# Reading a minibinder interface on a Natrinema RiPP protein

The surface covered by the binder was formed by two helical stretches and neighbouring loops, including the target's C-terminal tail. It was rich in acidic side chains, with alanines and a phenylalanine among them. The target was a CGCGG family rSAM-modified RiPP protein from Natrinema, possibly a single domain of it.

Target sequence: MSHDAASGEPATRSEHDASWSANLEGPEHAMDRDLIVEQSKDAVAETVAGYHVNLVTHGEHGHPETYLWDELEAAFDGIRLEYVDRCGCGGHVTRVHVGEE

Starting 85-residue minibinder: SEPRLRREKMIKLALGQLLRNFIKKSKDKPKKRKRLEELREYVKSGKTLSEKEILETIDGIEKIVEDDPKLAERVRRFRKSFFPN

Co-folded model of the target and the binder:
Amino acid sequence: MSHDAASGEPATRSEHDASWSANLEGPEHAMDRDLIVEQSKDAVAETVAGYHVNLVTHGEHGHPETYLWDELEAAFDGIRLEYVDRCGCGGHVTRVHVGEE
Amino acid sequence: SEPRLRREKMIKLALGQLLRNFIKKSKDKPKKRKRLEELREYVKSGKTLSEKEILETIDGIEKIVEDDPKLAERVRRFRKSFFPN
Repeated sequence: MSHDAASGEPATRSEHDASWSANLEGPEHAMDRDLIVEQSKDAVAETVAGYHVNLVTHGEHGHPETYLWDELEAAFDGIRLEYVDRCGCGGHVTRVHVGEE
Repeated sequence: SEPRLRREKMIKLALGQLLRNFIKKSKDKPKKRKRLEELREYVKSGKTLSEKEILETIDGIEKIVEDDPKLAERVRRFRKSFFPN
């Protein structure tokens, strides 16, 4: 369980008791779709049960339903996925609700 | 290292979710349910699991559910999602 490493990452990490967003639209993500998938799994794992994370994925790879959602469902049971919107930045936003255990 | 610990935490959370789901689907099979519950307690114990121990746990789950094609397929997908090679 990652806990209160407040200075290591922005305060938008899942250690807070609110929904949060994972920024997956950096230059490294544009060139590496597998990195997006890996870091999406990390973000879901760091989200406290009962809360959600918004995965903001780089627009270069198109709609995340085509490459990401099956991977998340293969890795995790008890999640619910929804497409929220395309952000003004050109990326795509998937909201992942992590269910109670 | 930090990346290895993050990966181990991710897989343990996913294993816990998988086991909870399988326990719910095994309500009418008490021996199978009990074996799955023991594995879930193991996974949730807070112990750091090596990659070998994780793979052995996945193997154990597969053995328990081998007679159920849907659950066996779910275990194969789970394994591939974290160990694609």

Nothing was measured in the lab: structures were computed, and each effect was judged from a model's assessment of the interface.

Binder helix 1 ran from the target's D42 and E46, past A45 and F76, to D77 and the tail. Helix 4 lay against the target's A74 and A75, and helix 2 reached its terminal E101. Each mutant was made from, and compared with, the best design so far, called the template. Replacements always refer to binder residues.

## 1. L13->R

With L13->R in helix 1, the modelled interface improved. Leucine had rested against the target's A45 and F76. Arginine instead hydrogen-bonded to the target backbone at A45 and T47 and formed a salt bridge with E101. These polar contacts apparently outweighed the loss of the tail bonds made by binder R20 and K44. The mutant became the template.

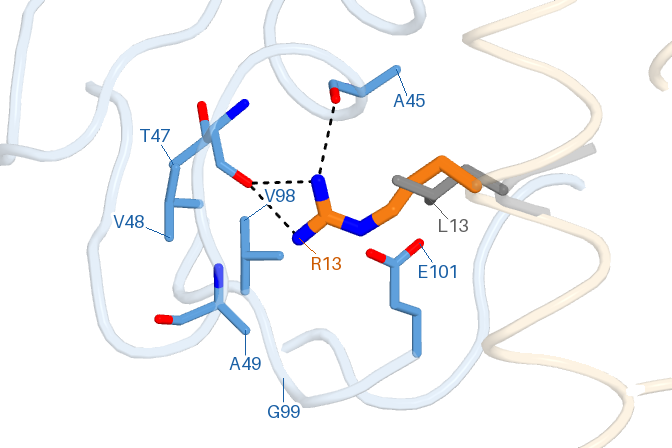
L13->R near target A45, T47 and E101, with the old side chain gray, the new one orange and target residues blue. Dashes in these pictures mark polar contacts in a single prediction; the text goes by what most predictions agree on, which may be fewer bonds.

## 2. R40->Y

Predicted affinity was much lower after R40->Y in helix 2. Arginine had hydrogen-bonded to the backbone of target E101, which tyrosine only grazed. Binder R20 regained a bond there, but R13 lost hold of E101 and Q17 left target F76. A neutral ring probably suited the acidic tail less well than a flexible cation, and R40 was kept.

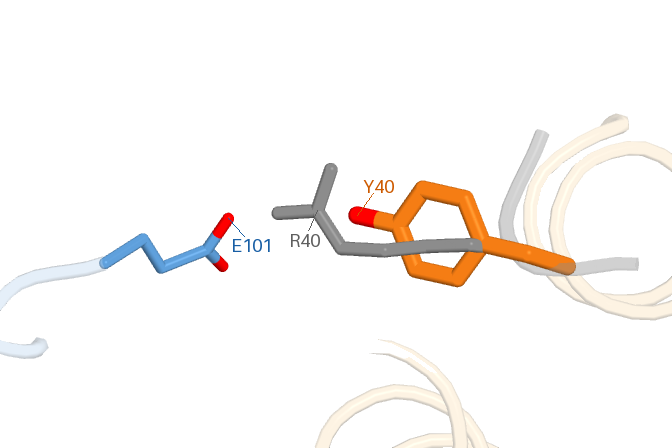
R40->Y beside target E101.

## 3. Q17->R

The helix 1 replacement Q17->R gave higher predicted affinity. Glutamine had touched the target's F76, D77 and E101 and hydrogen-bonded to the backbone of D77 and G99. Arginine gave up F76, kept the rest and added a backbone bond to E100, although binder R13 released target T47 and E101. Arginine's reach and multiple hydrogen-bond donors plausibly suited these exposed loops. R17 was carried forward.

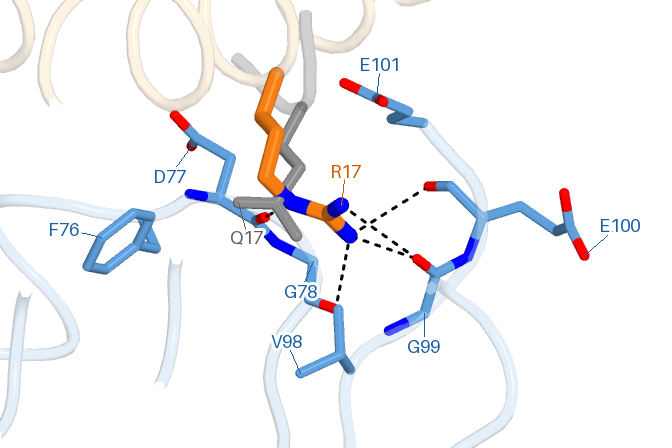
Q17->R among target F76, D77, G99, E100 and E101.

## 4. R7->K

R7->K, early in helix 1, left the modelled interface about as good as before. The salt bridge to target E38 disappeared, and lysine found no lasting partner. Binder K9 gained a bridge to target E46, so the peripheral charge pairs may have been interchangeable. The template kept R7.

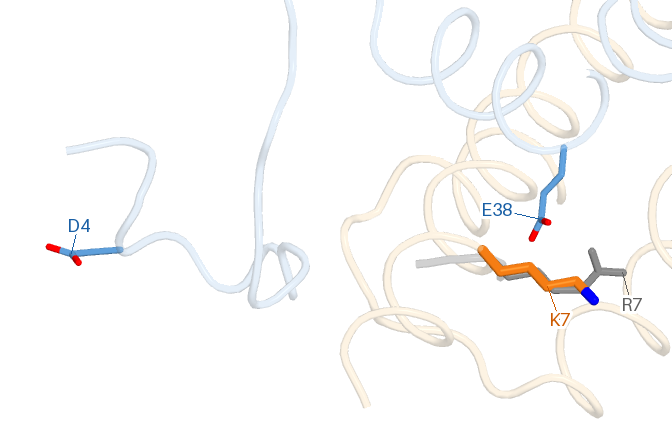
R7->K near target D4 and E38.

## 5. R17->K and R40->K

When R17->K in helix 1 was combined with R40->K in helix 2, the modelled interface deteriorated sharply. The pose shifted: K17 bonded to the target backbone at A45 and T47 instead of D77, G99 and E100, and position 40 lost its faint touch on E101. Binder M10 also came away from target A45. Preserving charge was evidently not enough, though neither replacement could be blamed alone. Both were discarded.

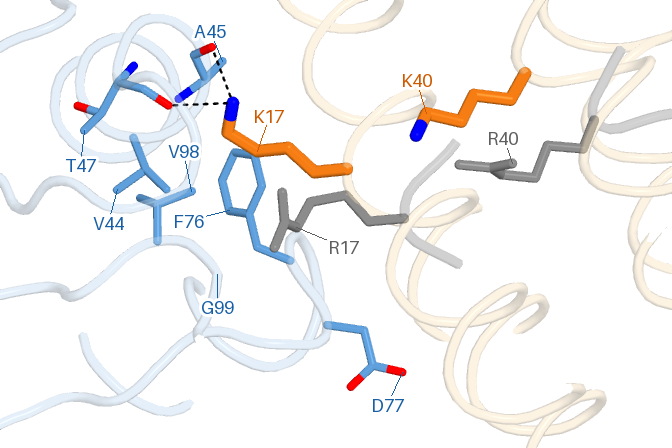
R17->K and R40->K, with target A45, T47, F76, D77, V98 and G99.

## 6. G16->R and R20->L

Together, G16->R and R20->L in helix 1 improved the modelled interface. Glycine had made no stable contact, whereas R16 formed a salt bridge with target E101. L20 still leaned on E101, without the old arginine's backbone bond or its contact with E100. Binder R40 also gained a bridge to E101. The charges may have been better arranged around the tail, and replacing glycine may have steadied the helix. The pair entered the template with their separate contributions unknown.

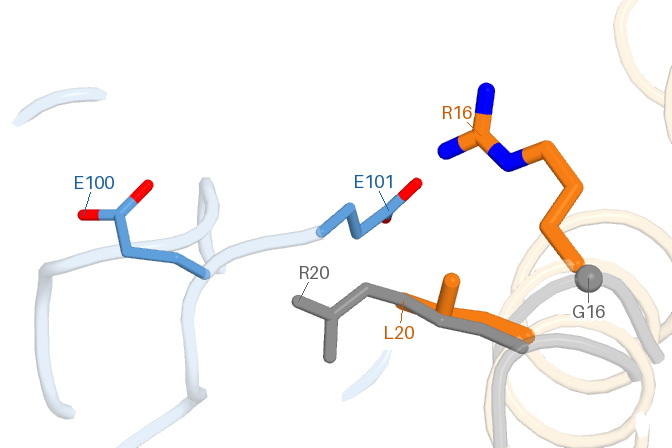
G16->R and R20->L beside target E100 and E101.

## 7. P3->L and T48->S

Predicted affinity was essentially unchanged by P3->L, at the start of helix 1, with T48->S, in a loop. Neither position held the target before or after, which probably explained the indifference. Binder R6 lost its packing against target D42 at no evident cost. Neither replacement was retained.

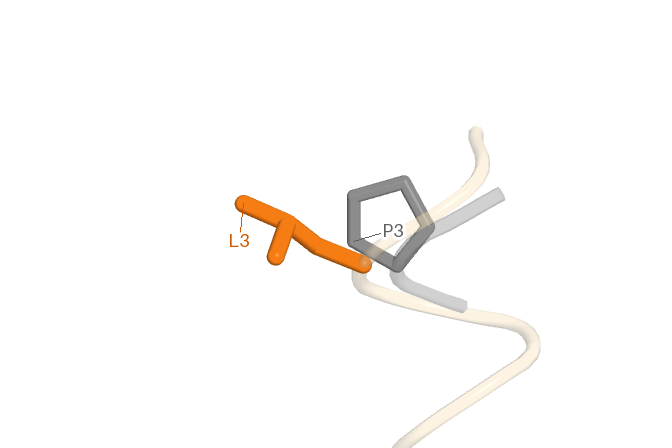
P3->L, with no target residue close enough to draw.

## 8. L18->Y and F82->I

Pairing L18->Y in helix 1 with F82->I in helix 4 made predicted affinity far lower. In the template, L18 just brushed target D77, and F82 packed against A75. The mutant could not be placed reliably, so its contacts were unknown. Crowding at 18 or lost aromatic packing at 82 could each have contributed. The template stood.

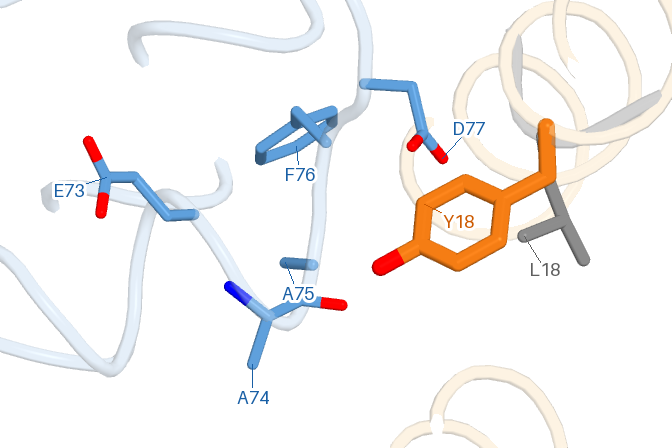
L18->Y, overlaid on the template's pose, near target A74, A75, F76 and D77.

## 9. R6->K and L20->K

The modelled interface deteriorated with R6->K and L20->K, both in helix 1. K6 still packed on target D42, but its salt bridge moved from D42 to E46. K20 kept leucine's contact with E101 and added a bond to the E100 backbone. Meanwhile, binder R7 and R40 lost their bridges to target E38 and E101. Another cation at the tail may have competed with R40, but the two replacements were not separated, and neither was kept.

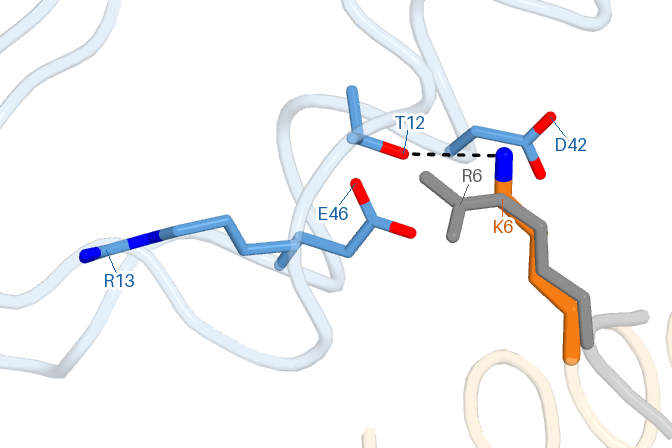
R6->K near target R13, D42 and E46.

## 10. L18->K

On its own, L18->K in helix 1 gave much lower predicted affinity. Where leucine had scarcely met target D77, lysine formed a salt bridge with it and bonded to the A74 backbone. However, binder N21 lost its hydrogen bond to D77, and R74 lost its contacts with target A74. The new contacts seemed to displace established ones, and L18 stayed.

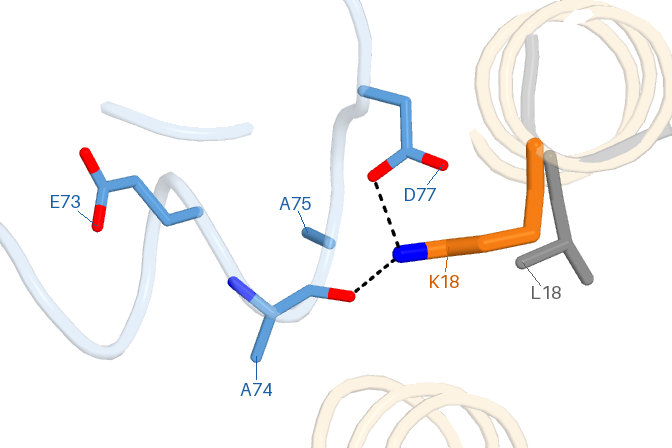
L18->K near target E73, A74, A75 and D77.

## 11. L18->F

A large deterioration of the modelled interface followed L18->F at the same helix 1 site. Phenylalanine, like leucine, hardly reached target D77, while binder R6 lost packing on D42 and R16 its bridge to E101. These changes did not readily explain so large an effect. Since a hydrophobic ring fared poorly as well as lysine, leucine's shape may have mattered for the binder's own packing. The mutant was dropped.

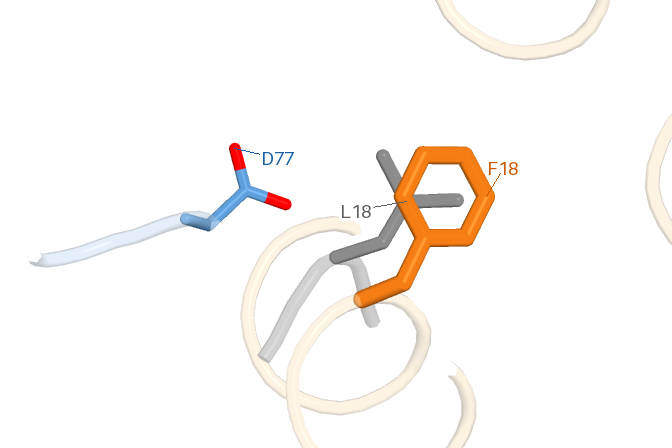
L18->F beside target D77.

## 12. M10->K and F78->W

For M10->K in helix 1 plus F78->W in helix 4, predicted affinity was far lower. Methionine had lain across the target's K41, D42 and A45, while F78 lightly touched A74 and A75. No dependable pose emerged. A charge beside target K41 or a larger ring in helix 4 might have been responsible. Both original residues remained.

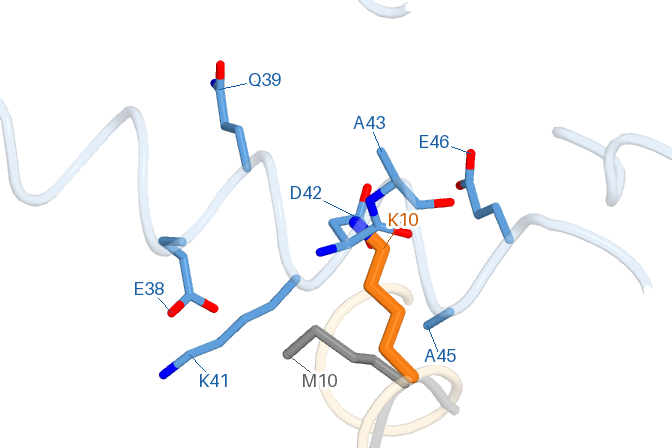
M10->K, overlaid on the template's pose, near target K41, D42 and A45.

## 13. R77->Y

The modelled interface deteriorated severely with R77->Y in helix 4. Arginine had packed on target A74, and the tyrosine mutant had no trustworthy pose. That modest contact hardly explained the loss, although arginine's charge may have complemented the nearby target D70 and E73. R77 was retained.

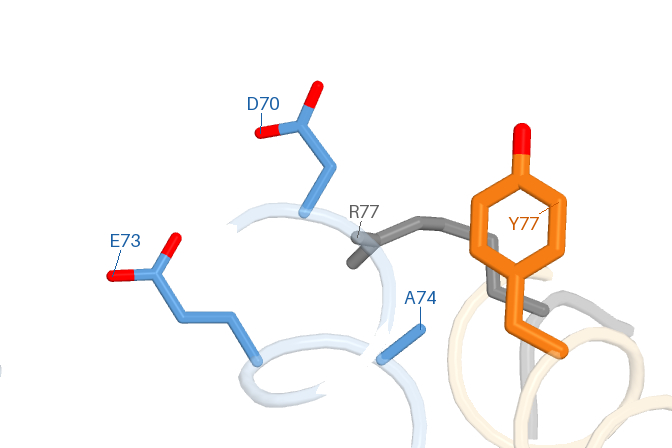
R77->Y near target D70, E73 and A74.

## 14. R17->S and R74->F

R17->S in helix 1 with R74->F in helix 4 made predicted affinity much lower. R17 had bonded to the target backbone at D77 and G99 and paired with E101. R74 had bonded to the backbone at E73 and A74 and paired with D77. Neither a short serine nor a nonpolar ring was likely to reproduce that network, and the mutant's placement was uncertain. It was set aside.

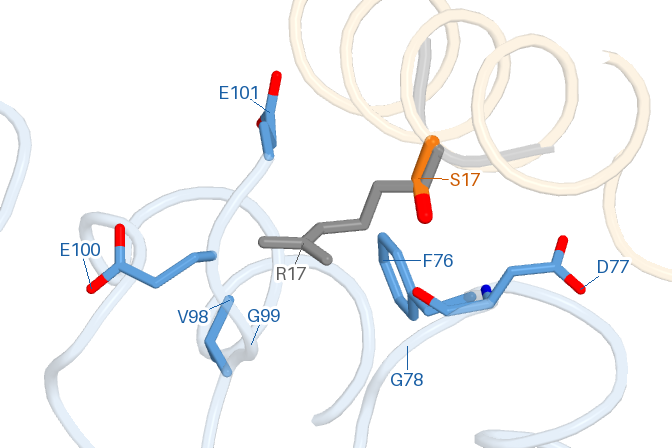
R17->S, overlaid on the template's pose, near target D77, G99 and E101.

## 15. L18->H

After L18->H in helix 1, the modelled interface deteriorated greatly. Histidine went well beyond leucine's light touch, bonding to the target backbone at A74, A75 and D77 and packing on F76 and D77. Yet binder R7 and R40 lost their bridges to target E38 and E101. As with lysine and phenylalanine, the replacement may have disturbed how helix 1 was seated. Leucine stayed.

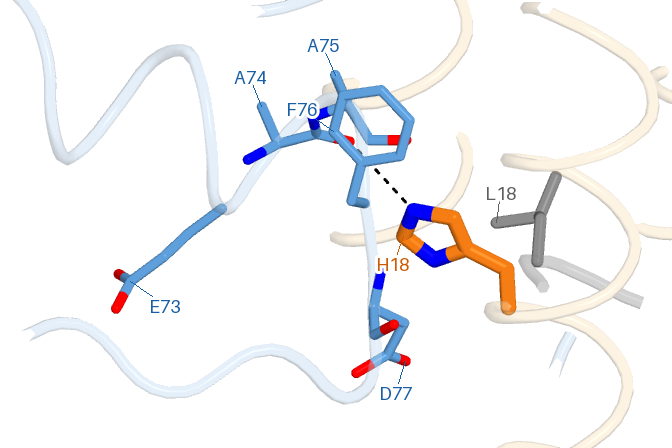
L18->H near target A74, A75, F76 and D77.

## 16. P3->L

Taken alone, P3->L left predicted affinity about level. Neither residue made a persistent target contact from the start of helix 1, consistent with mutant 7. The template was unchanged.

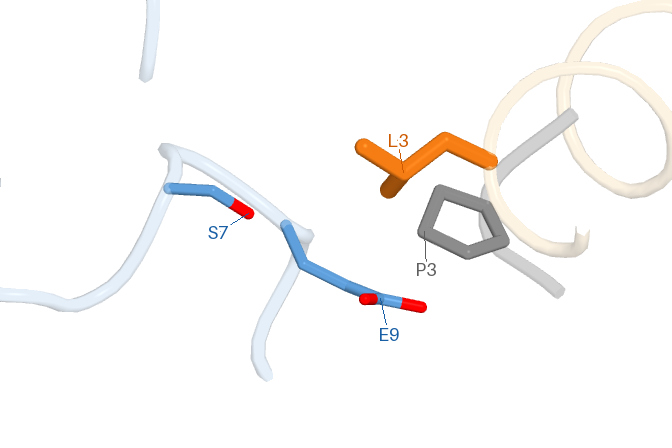
P3->L with target S7 and E9.

## 17. R17->N and R74->Y

Predicted affinity was far lower for R17->N in helix 1 combined with R74->Y in helix 4, and no reliable pose was found. Both new side chains could donate hydrogen bonds, but neither could replace the arginines' salt bridges to target E101 and D77. As in mutant 14, lost charge and reach were plausible causes, without showing which position mattered more. The mutant was not kept.

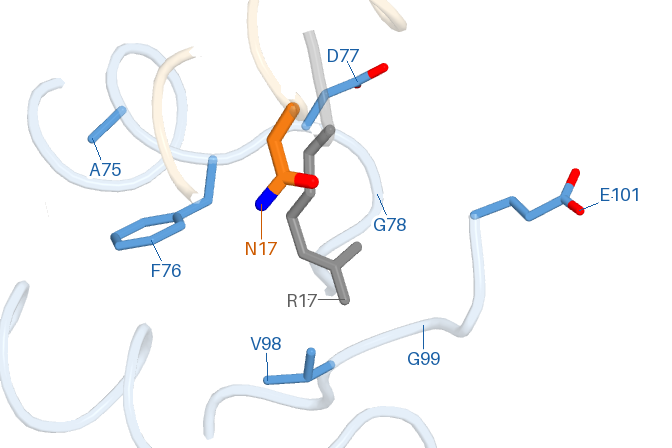
R17->N near target F76, D77, G99 and E101.

## What this target wants

The best design was mutant 6, carrying L13->R, G16->R, Q17->R and R20->L. Its modelled interface was confident and greatly improved over the start.

Final sequence: SEPRLRREKMIKRALRRLLLNFIKKSKDKPKKRKRLEELREYVKSGKTLSEKEILETIDGIEKIVEDDPKLAERVRRFRKSFFPN

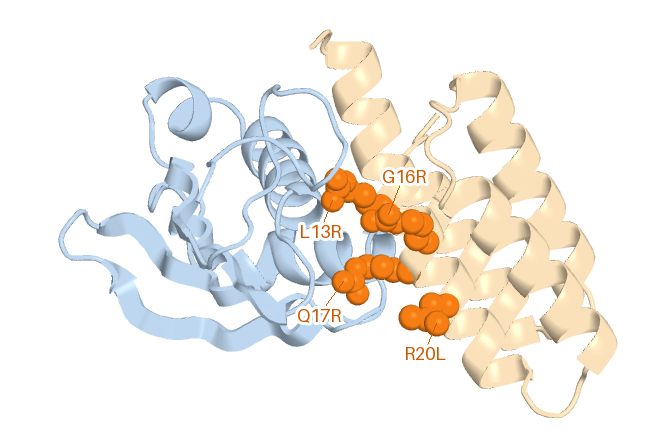
The final complex, with the target pale blue, the binder pale orange and side chains that differ from the start as orange spheres.

The predictions favored arginines that reached both acidic side chains and exposed backbone. In the final model, binder R13 bonded to the target's A45 backbone and paired with E15. R16, R17 and R40 converged on target E101, while R17, N21 and R74 held D77. Single replacements supported arginine at 13, 17, 40 and 77; the evidence for R6, R16, L20 and R74 came from pairs.

Between these polar contacts, the favored design kept nonpolar packing: binder M10 on target K41, D42 and A45, A14 on F76, and F82 on A75, though none was tested alone. Position 18 favored leucine despite its minimal target contact, whereas position 3 tolerated leucine and position 7 lysine.

The predictions argued against tyrosine at 40 or 77, against lysine, phenylalanine or histidine at 18, and against removing R17 and R74 together. They also cautioned against assuming that lysine could always stand in for arginine, or that a new contact was worth disturbing existing ones.